# Side-chain swaps in a minibinder for shikimate kinase

The target is shikimate kinase from Anseongella ginsenosidimutans.

Target sequence: MIGYMGAGKTTLGKPLAQQLALPFIDMDTVLEEREGKTITNLFEELGESGFREKERDILRNGIFPDAFVMATGGGAPCFFDNMDWMNHKGVTMYLRAHPKEIARRLEHEREQRPLLRSIKKEDLEEVIGQRLAVREKFYLQAQLVMENNELTVEQLLEALQSYR

Starting binder: QESWFERLVRLFDDEELMLFARIFFRNNPDRELRREFADDMIAAVRRSDISDVRRERLIRRFRAMRAQ

Backbone model:
């Protein structure tokens, strides 16, 4: 499961794993447990280069079940040959979500404060769009690209069955 | 309870946070509104469960923006 934050990797990935009778693995959680630190703290302590090496190491050398569903960190596909490695080891699925949809999900729990009324959803869309433009060339290397406009677990299962 | 700004600090990396701030400043020329935004971001960063290094760096960056 590949995609930007808020693309639905966990929301769809957990039910998908349940339907397949497989473990669900959040790559960021595994990395935090192994290092005893948050992703944010690891990034700050090691810098981006050092963090990405830890990320590659867990992806390549981590101890995982024989079969599982994994949600990757949003940056993991963008570094080294991680996309090539994942494509050779399993089935990769990019949950493609438009910046407008991701921004809508982030806005959902916004407080009712005067300052927050001055923040427009278009501002979040712009941040997400600019960051996604850099990353999406890596995400599109996935074997399955799913347009996540109200995507369902059943649609993910159908795509996986068709691919196999 | 986590405020919306604290949630953004948790979810965005430093480049995304600073890009968001620059876009907000671009779209809102009112200096008092920009200062209020910067102060609220600083407060959220102080309350966030992040490294001391990241906290200090983000506060310094938002203070520099506030001075503009």
């Amino acid at each position: 499961m590949i995609g930007y934050m808020g693309a639905g990797k966990t929301t769809l990935g957990k039910p998908l794993a349940q339907q397949l009778a497989l473990p669900f693995i959040d790559m960021d959680t595994v990395l935090e447990e192994r290092e005893g630190k948050t992703i944010t703290n690891l990034f700050e302590e090691l810098g981006e280069s050092g963090f990405r090496e830890k990320e590659r190491d867990i992806l390549r050398n981590g101890i995982f079940p024989d079969a599982f569903v994994m949600a990757t960190g949003g940056g993991a596909p963008c570094f080294f040959d991680n996309m090539d490695w994942m494509n050779h080891k399993g089935v990769t699925m990019y949950l493609r979500a438009h910046p407008k949809e991701i921004a809508r999900r982030l806005e959902h729990e916004r407080e009712q404060r005067p300052l927050l009324r001055s923040i427009k959803k278009e501002d979040l869309e712009e941040v997400i769009g600019q960051r996604l433009a850099v990353r999406e060339k890596f995400y599109l290397q996935a074997q399955l690209v799913m347009e996540n406009n109200e995507l369902t677990v059943e649609q993910l299962l159908e795509a996986l069955q068709s691919y196999r | 309870q986590e405020s919306w700004f604290e949630r953004l600090v948790r979810l965005f990396d430093d480049e995304e946070l600073m890009l968001f701030a620059r876009i907000f400043f671009r779209n809102n020329p009112d200096r008092e509104l920009r200062r209020e935004f910067a102060d609220d971001m600083i407060a959220a960063v102080r309350r966030s469960d992040i490294s001391d290094v990241r906290r200090e760096r983000l506060i310094r960056r938002f203070r520099a923006m506030r001075a503009q």

Every structure and outcome here is predicted by computation, and none is measured.

## Step 1: R26→M

Versus the starting design, R26→M is predicted to bind worse. Neither version settles into a reliable pose, so no contacts explain this change in helix 2. The start remains the working design.

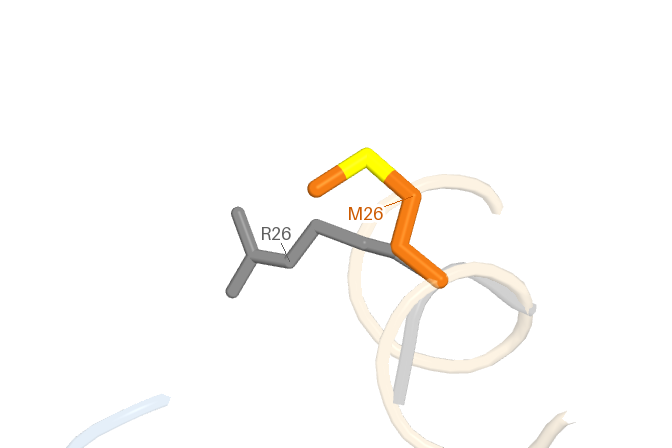
R26→M, with the old binder overlaid on the new pose and no target residue near enough to draw; close-ups show old side chains in gray, new ones in orange and target residues in blue. The close-ups each come from a single predicted structure, whose polar contacts are dashed; the text goes by what most predictions agree on, which may be fewer bonds.

## Step 2: D40→E

With D40→E in place, predicted binding is stronger. A defined pose appears, in which E40 on helix 3 forms a salt bridge with target R113 and rests against L115. Glutamate's extra methylene probably brings the charge within reach. The swap is kept.

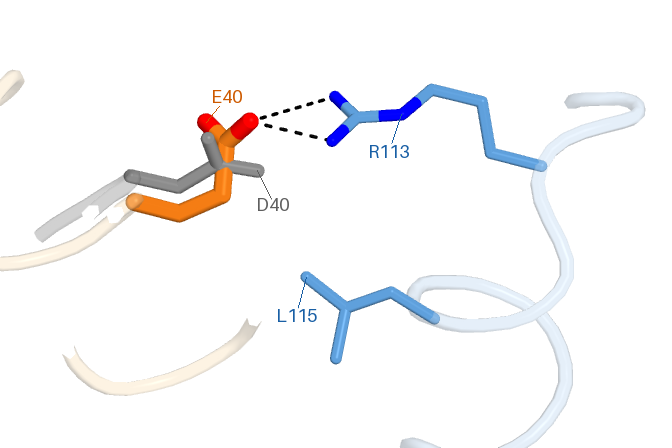
D40→E beside target R113 and L115.

## Step 3: L11→I

The short version for L11→I: likely no change in predicted binding. In helix 1, isoleucine retains leucine's contact with target M5 and also reaches L106, to no clear benefit. L11 stays.

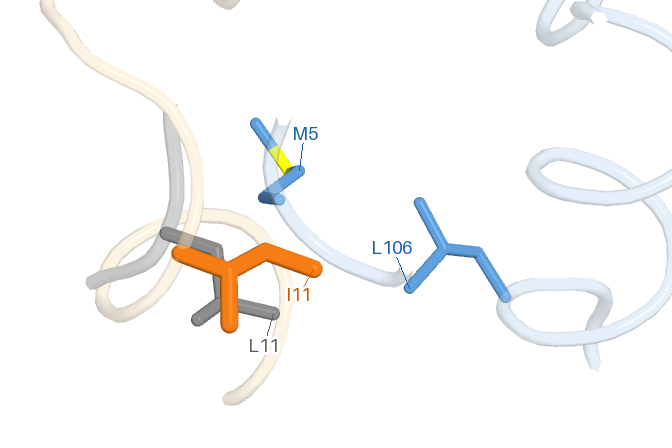
L11→I beside target M5 and L106.

## Step 4: E40→L

E40→L sharply decreases the binder's predicted affinity. Leucine might suit target L115 but cannot pair with R113, and the pose becomes uncertain. Together with the original aspartate, this suggests the position needs both charge and length. E40 stays.

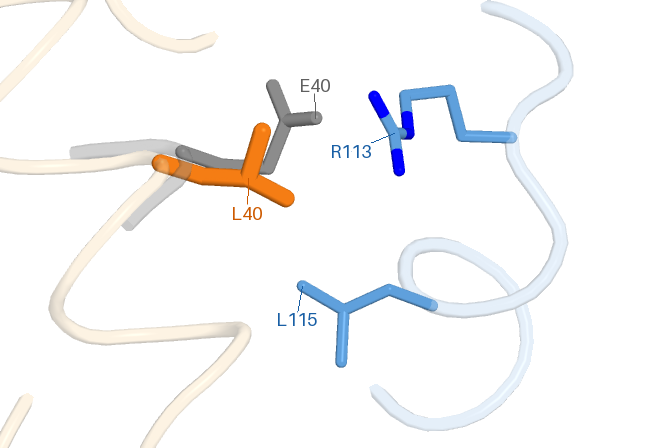
E40→L beside target R113 and L115.

## Step 5: L11→D

The modelled interaction is essentially unaffected by L11→D. Aspartate touches target M5 as leucine does, so this pose seems to ask little of position 11. The swap is not adopted.

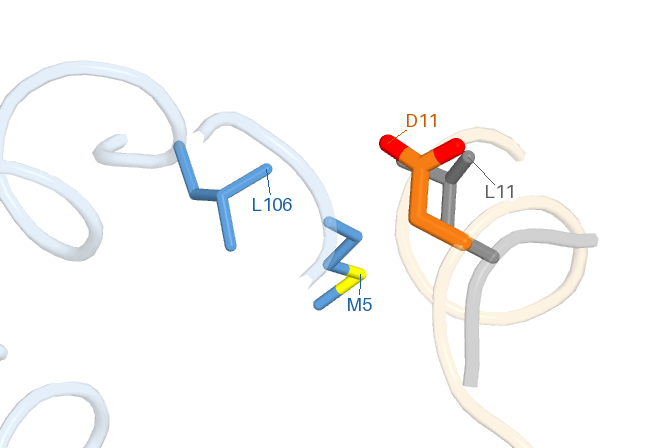
L11→D beside target M5 and L106.

## Step 6: F5→A

The binder bearing F5→A is expected to engage the target far less tightly than the working design. F5 on helix 1 lies against target L115, L116 and I119. A methyl group probably cannot cover that hydrophobic patch, and no dependable pose remains. F5 stays.

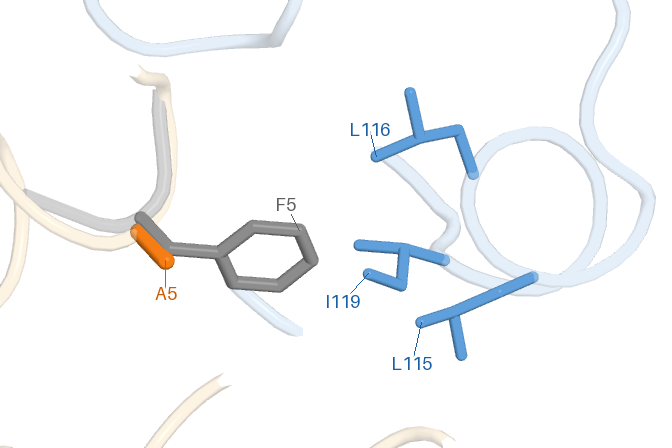
F5→A, overlaid on the earlier pose, with target L115, L116 and I119.

## Step 7: L11→I, F24→Y and R54→E

Versus the working design, L11→I, F24→Y and R54→E together are predicted to bind better. The pose shifts, and I11 meets target I102, R105 and L106 instead of M5. On helix 2, Y24 gives up phenylalanine's contact with target L115, stays against S118 and I119, and adds a hydrogen bond to S118. On helix 4, position 54 trades contact with target E44 for a salt bridge to K9, though near the like-charged D26.

Elsewhere, binder R7 and L8 gain contact with target L106, while binder D13 loses its salt bridge to R131. L11→I was neutral alone, and no single swap can be credited. All three carry forward.

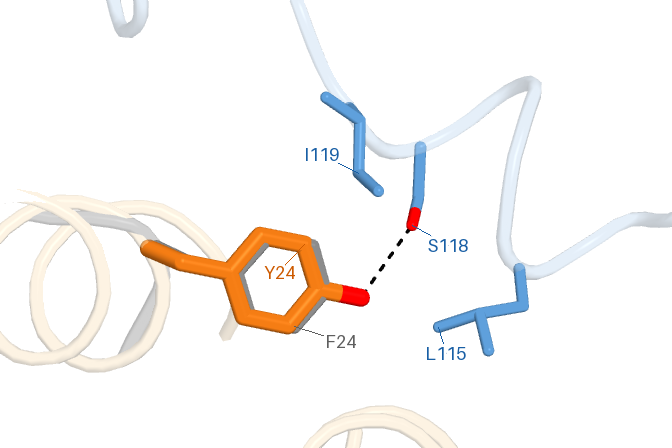
F24→Y, with the old binder overlaid on the new pose, beside target L115, S118 and I119.

## Step 8: V9→D

With V9→D in place, computed binding is much weaker, and the pose is unresolved. V9 hydrogen-bonds to target K9 through the backbone, which does not explain a side-chain effect. Aspartate may unsettle helix 1. V9 stays.

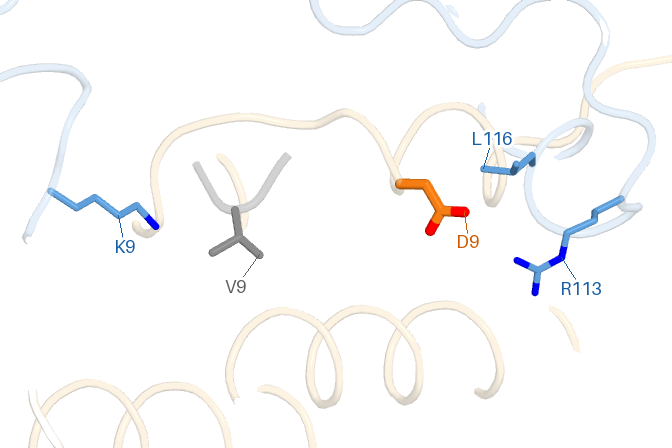
V9→D, overlaid on the earlier pose, with target K9, R113 and L116.

## Step 9: F5→L and F20→Y

The short version for F5→L with F20→Y: much worse predicted binding, with no clear pose. Leucine offers less surface to target L115, L116 and I119, while tyrosine adds a hydroxyl where F20 on helix 2 meets target D123, L124 and V127. Either could be responsible, and both are dropped.

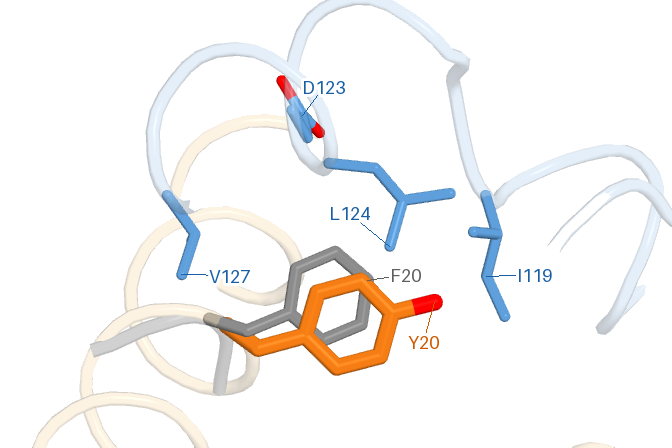
F20→Y, overlaid on the earlier pose, with target I119, D123, L124 and V127.

## Step 10: F5→I, I11→E and D49→P

Together, F5→I, I11→E and D49→P greatly decrease predicted affinity, leaving the pose undefined. The F5 ring disappears again, and a charge replaces I11 beside target I102 and L106. Binder D49, in a loop, only grazes target T10 and T11. Position 11 tolerated an acid before the pose shifted, so its role here is unclear. None is kept.

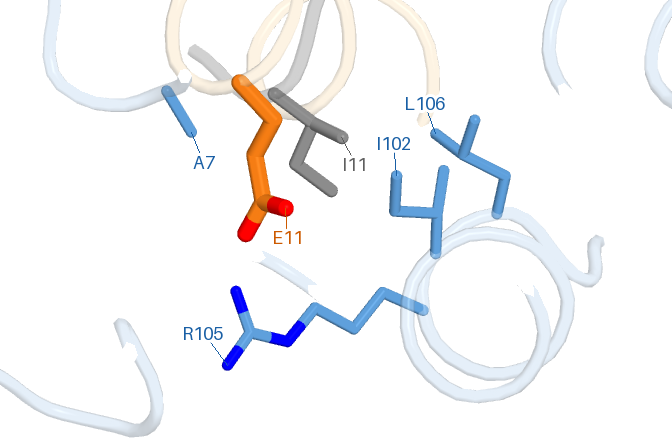
I11→E, overlaid on the earlier pose, with target A7, I102, R105 and L106.

## Step 11: W4→R

The modelled interaction suffers badly with W4→R. On helix 1, W4 nestles among target L106, H108, L116, I119 and L124 and hydrogen-bonds to the L106 backbone. Flexible, charged arginine is probably a poor substitute for a broad ring in this largely nonpolar site, and the variant finds no reliable pose. W4 stays.

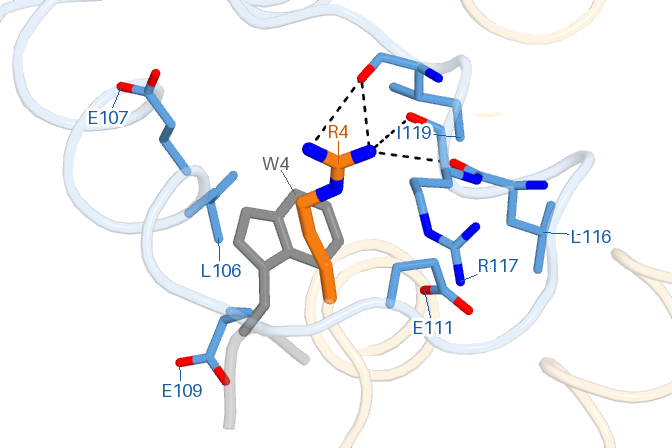
W4→R with nearby target residues, including L106, L116 and I119.

## Step 12: E15→Q and R26→P

The binder bearing E15→Q and R26→P is expected to hold the target far less tightly, and its placement is uncertain. Glutamine lacks the charge that pairs E15 with target R52 and R135. Proline removes the salt bridge from binder R26 to target E126 and may kink helix 2. The effects cannot be separated, and both swaps are discarded.

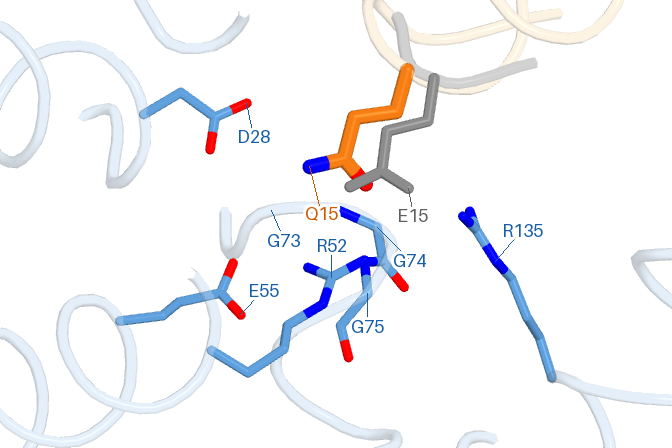
E15→Q, overlaid on the earlier pose, with target residues including R52, E55, G75 and R135.

## Step 13: W4→L, I11→E and Y24→H

Versus the working design, W4→L, I11→E and Y24→H are predicted to bind far worse, without a settled pose. Leucine likely underfills the W4 site, glutamate again replaces a nonpolar contact, and histidine may not reach target S118 as tyrosine does. Any could contribute, and none carries forward.

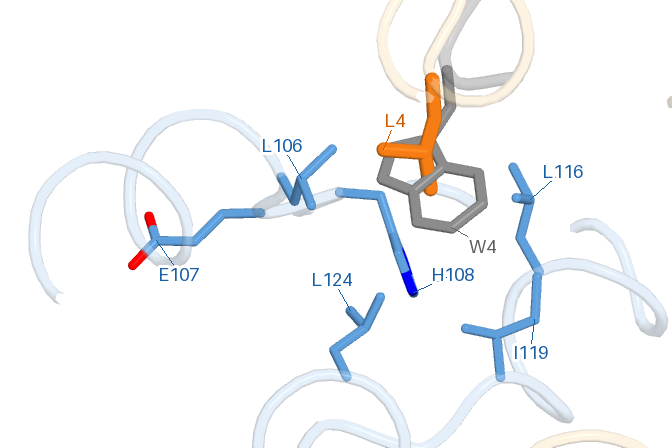
W4→L, overlaid on the earlier pose, with target residues including L106, L116, I119 and L124.

## Step 14: R10→L, E36→D and E54→K

With R10→L, E36→D and E54→K in place, computed binding is much weaker and no firm pose emerges. Removing binder R10 should ease repulsion from target R105. However, the shorter D36 on helix 3 may miss the salt bridge E36 makes to target R113, and K54 puts a positive charge where E54 pairs with target K9. The set is dropped with the cause unresolved.

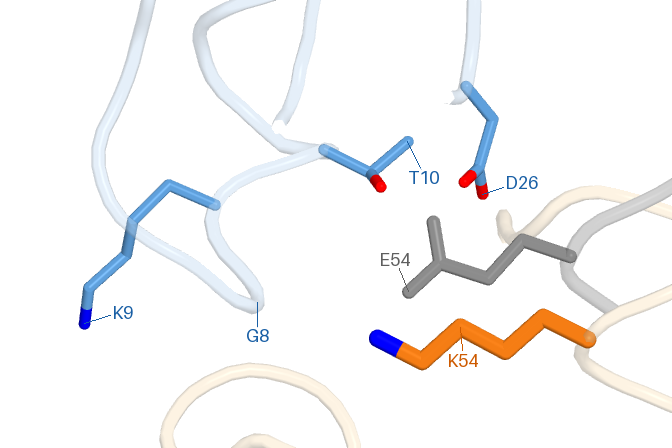
E54→K beside target G8, K9, T10 and D26.

## Step 15: L19→M and E54→S

The short version for L19→M with E54→S: much better predicted binding. On helix 2, M19 keeps leucine's contact with target V127 and exchanges Q130 for E126. S54 only brushes target K9 and D26, giving up the salt bridge but also the like-charge pairing, which may be a useful trade.

Binder W4 also moves its hydrogen bond from the target's L106 backbone to that of I102, and binder F5 loses contact with I119. Neither swap is tested alone, and both join the working design.

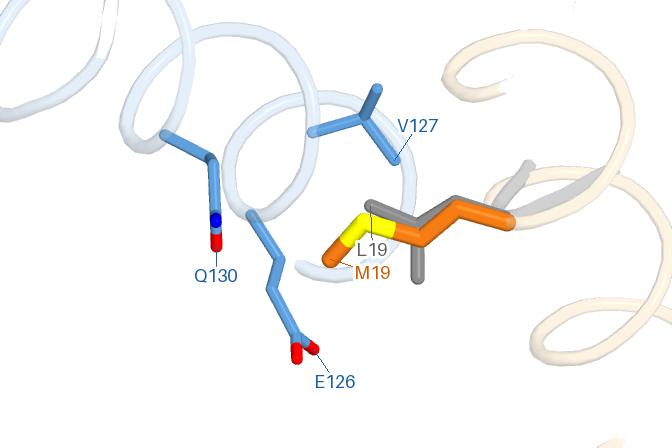
L19→M beside target E126, V127 and Q130.

## Step 16: E16→D, I23→H and R26→K

E16→D, I23→H and R26→K, all in helix 2, together lower predicted affinity greatly. D16 keeps the salt bridge to target R131 but loses contact with V127. H23 gains a hydrogen bond to target D123 and touches V127 instead of E126. Neither R26 nor K26 holds a lasting target contact.

Binder I11 and F12 also lose contact with target P99 and V127 respectively. Poorer packing may contribute, but with contacts gained too, the size of the drop is unexplained. The swaps are not kept.

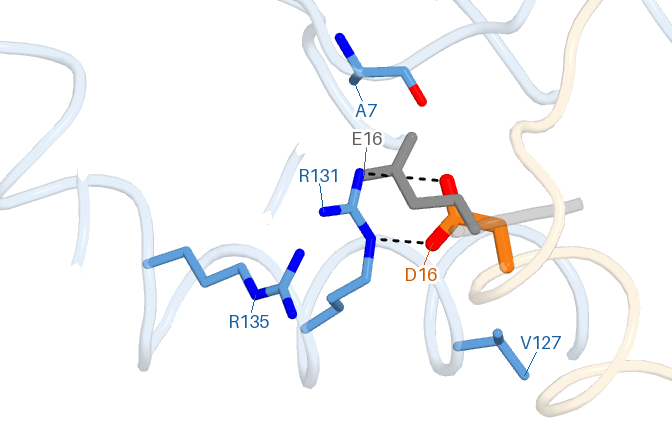
E16→D beside target A7, V127, R131 and R135.

## The final design

The best design comes from step 15 and carries L11→I, L19→M, F24→Y, D40→E and R54→S relative to the start. It is predicted to bind far better than the start, with a well-defined interface.

Final binder: QESWFERLVRIFDDEELMMFARIYFRNNPDRELRREFADEMIAAVRRSDISDVSRERLIRRFRAMRAQ

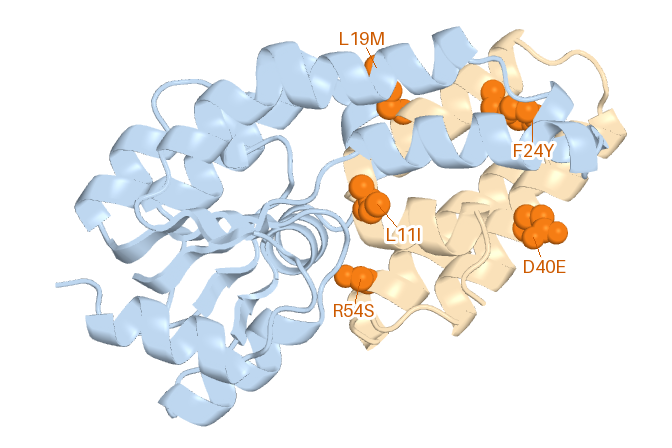
The final complex, with the target pale blue, the binder pale orange and side chains that differ from the start as orange spheres.

## What this target wants

The predictions favor large aromatics at binder positions 4 and 5. W4 sits among target I102, L106, L116, I119 and L124, and F5 covers L115 and L116. Binder L8, I11, F12, M19, F20 and I23 extend this nonpolar face, and Y24 adds a hydrogen bond to target S118.

Around that core, the models favor acids facing target arginines: E36 and E40 at R113, E15 at R52 and R135, and E16 at R131. Only at position 40 is the preference for glutamate isolated. Small, neutral serine suits position 54, near target K9 and D26, at least alongside M19.

The clearest predicted liabilities are arginine at binder position 4, alanine at 5, aspartate at 9, and a shorter or uncharged side chain at 40. Combinations that shorten E16 or E36, neutralize E15 or introduce proline also fare badly, though those swaps are never tested alone.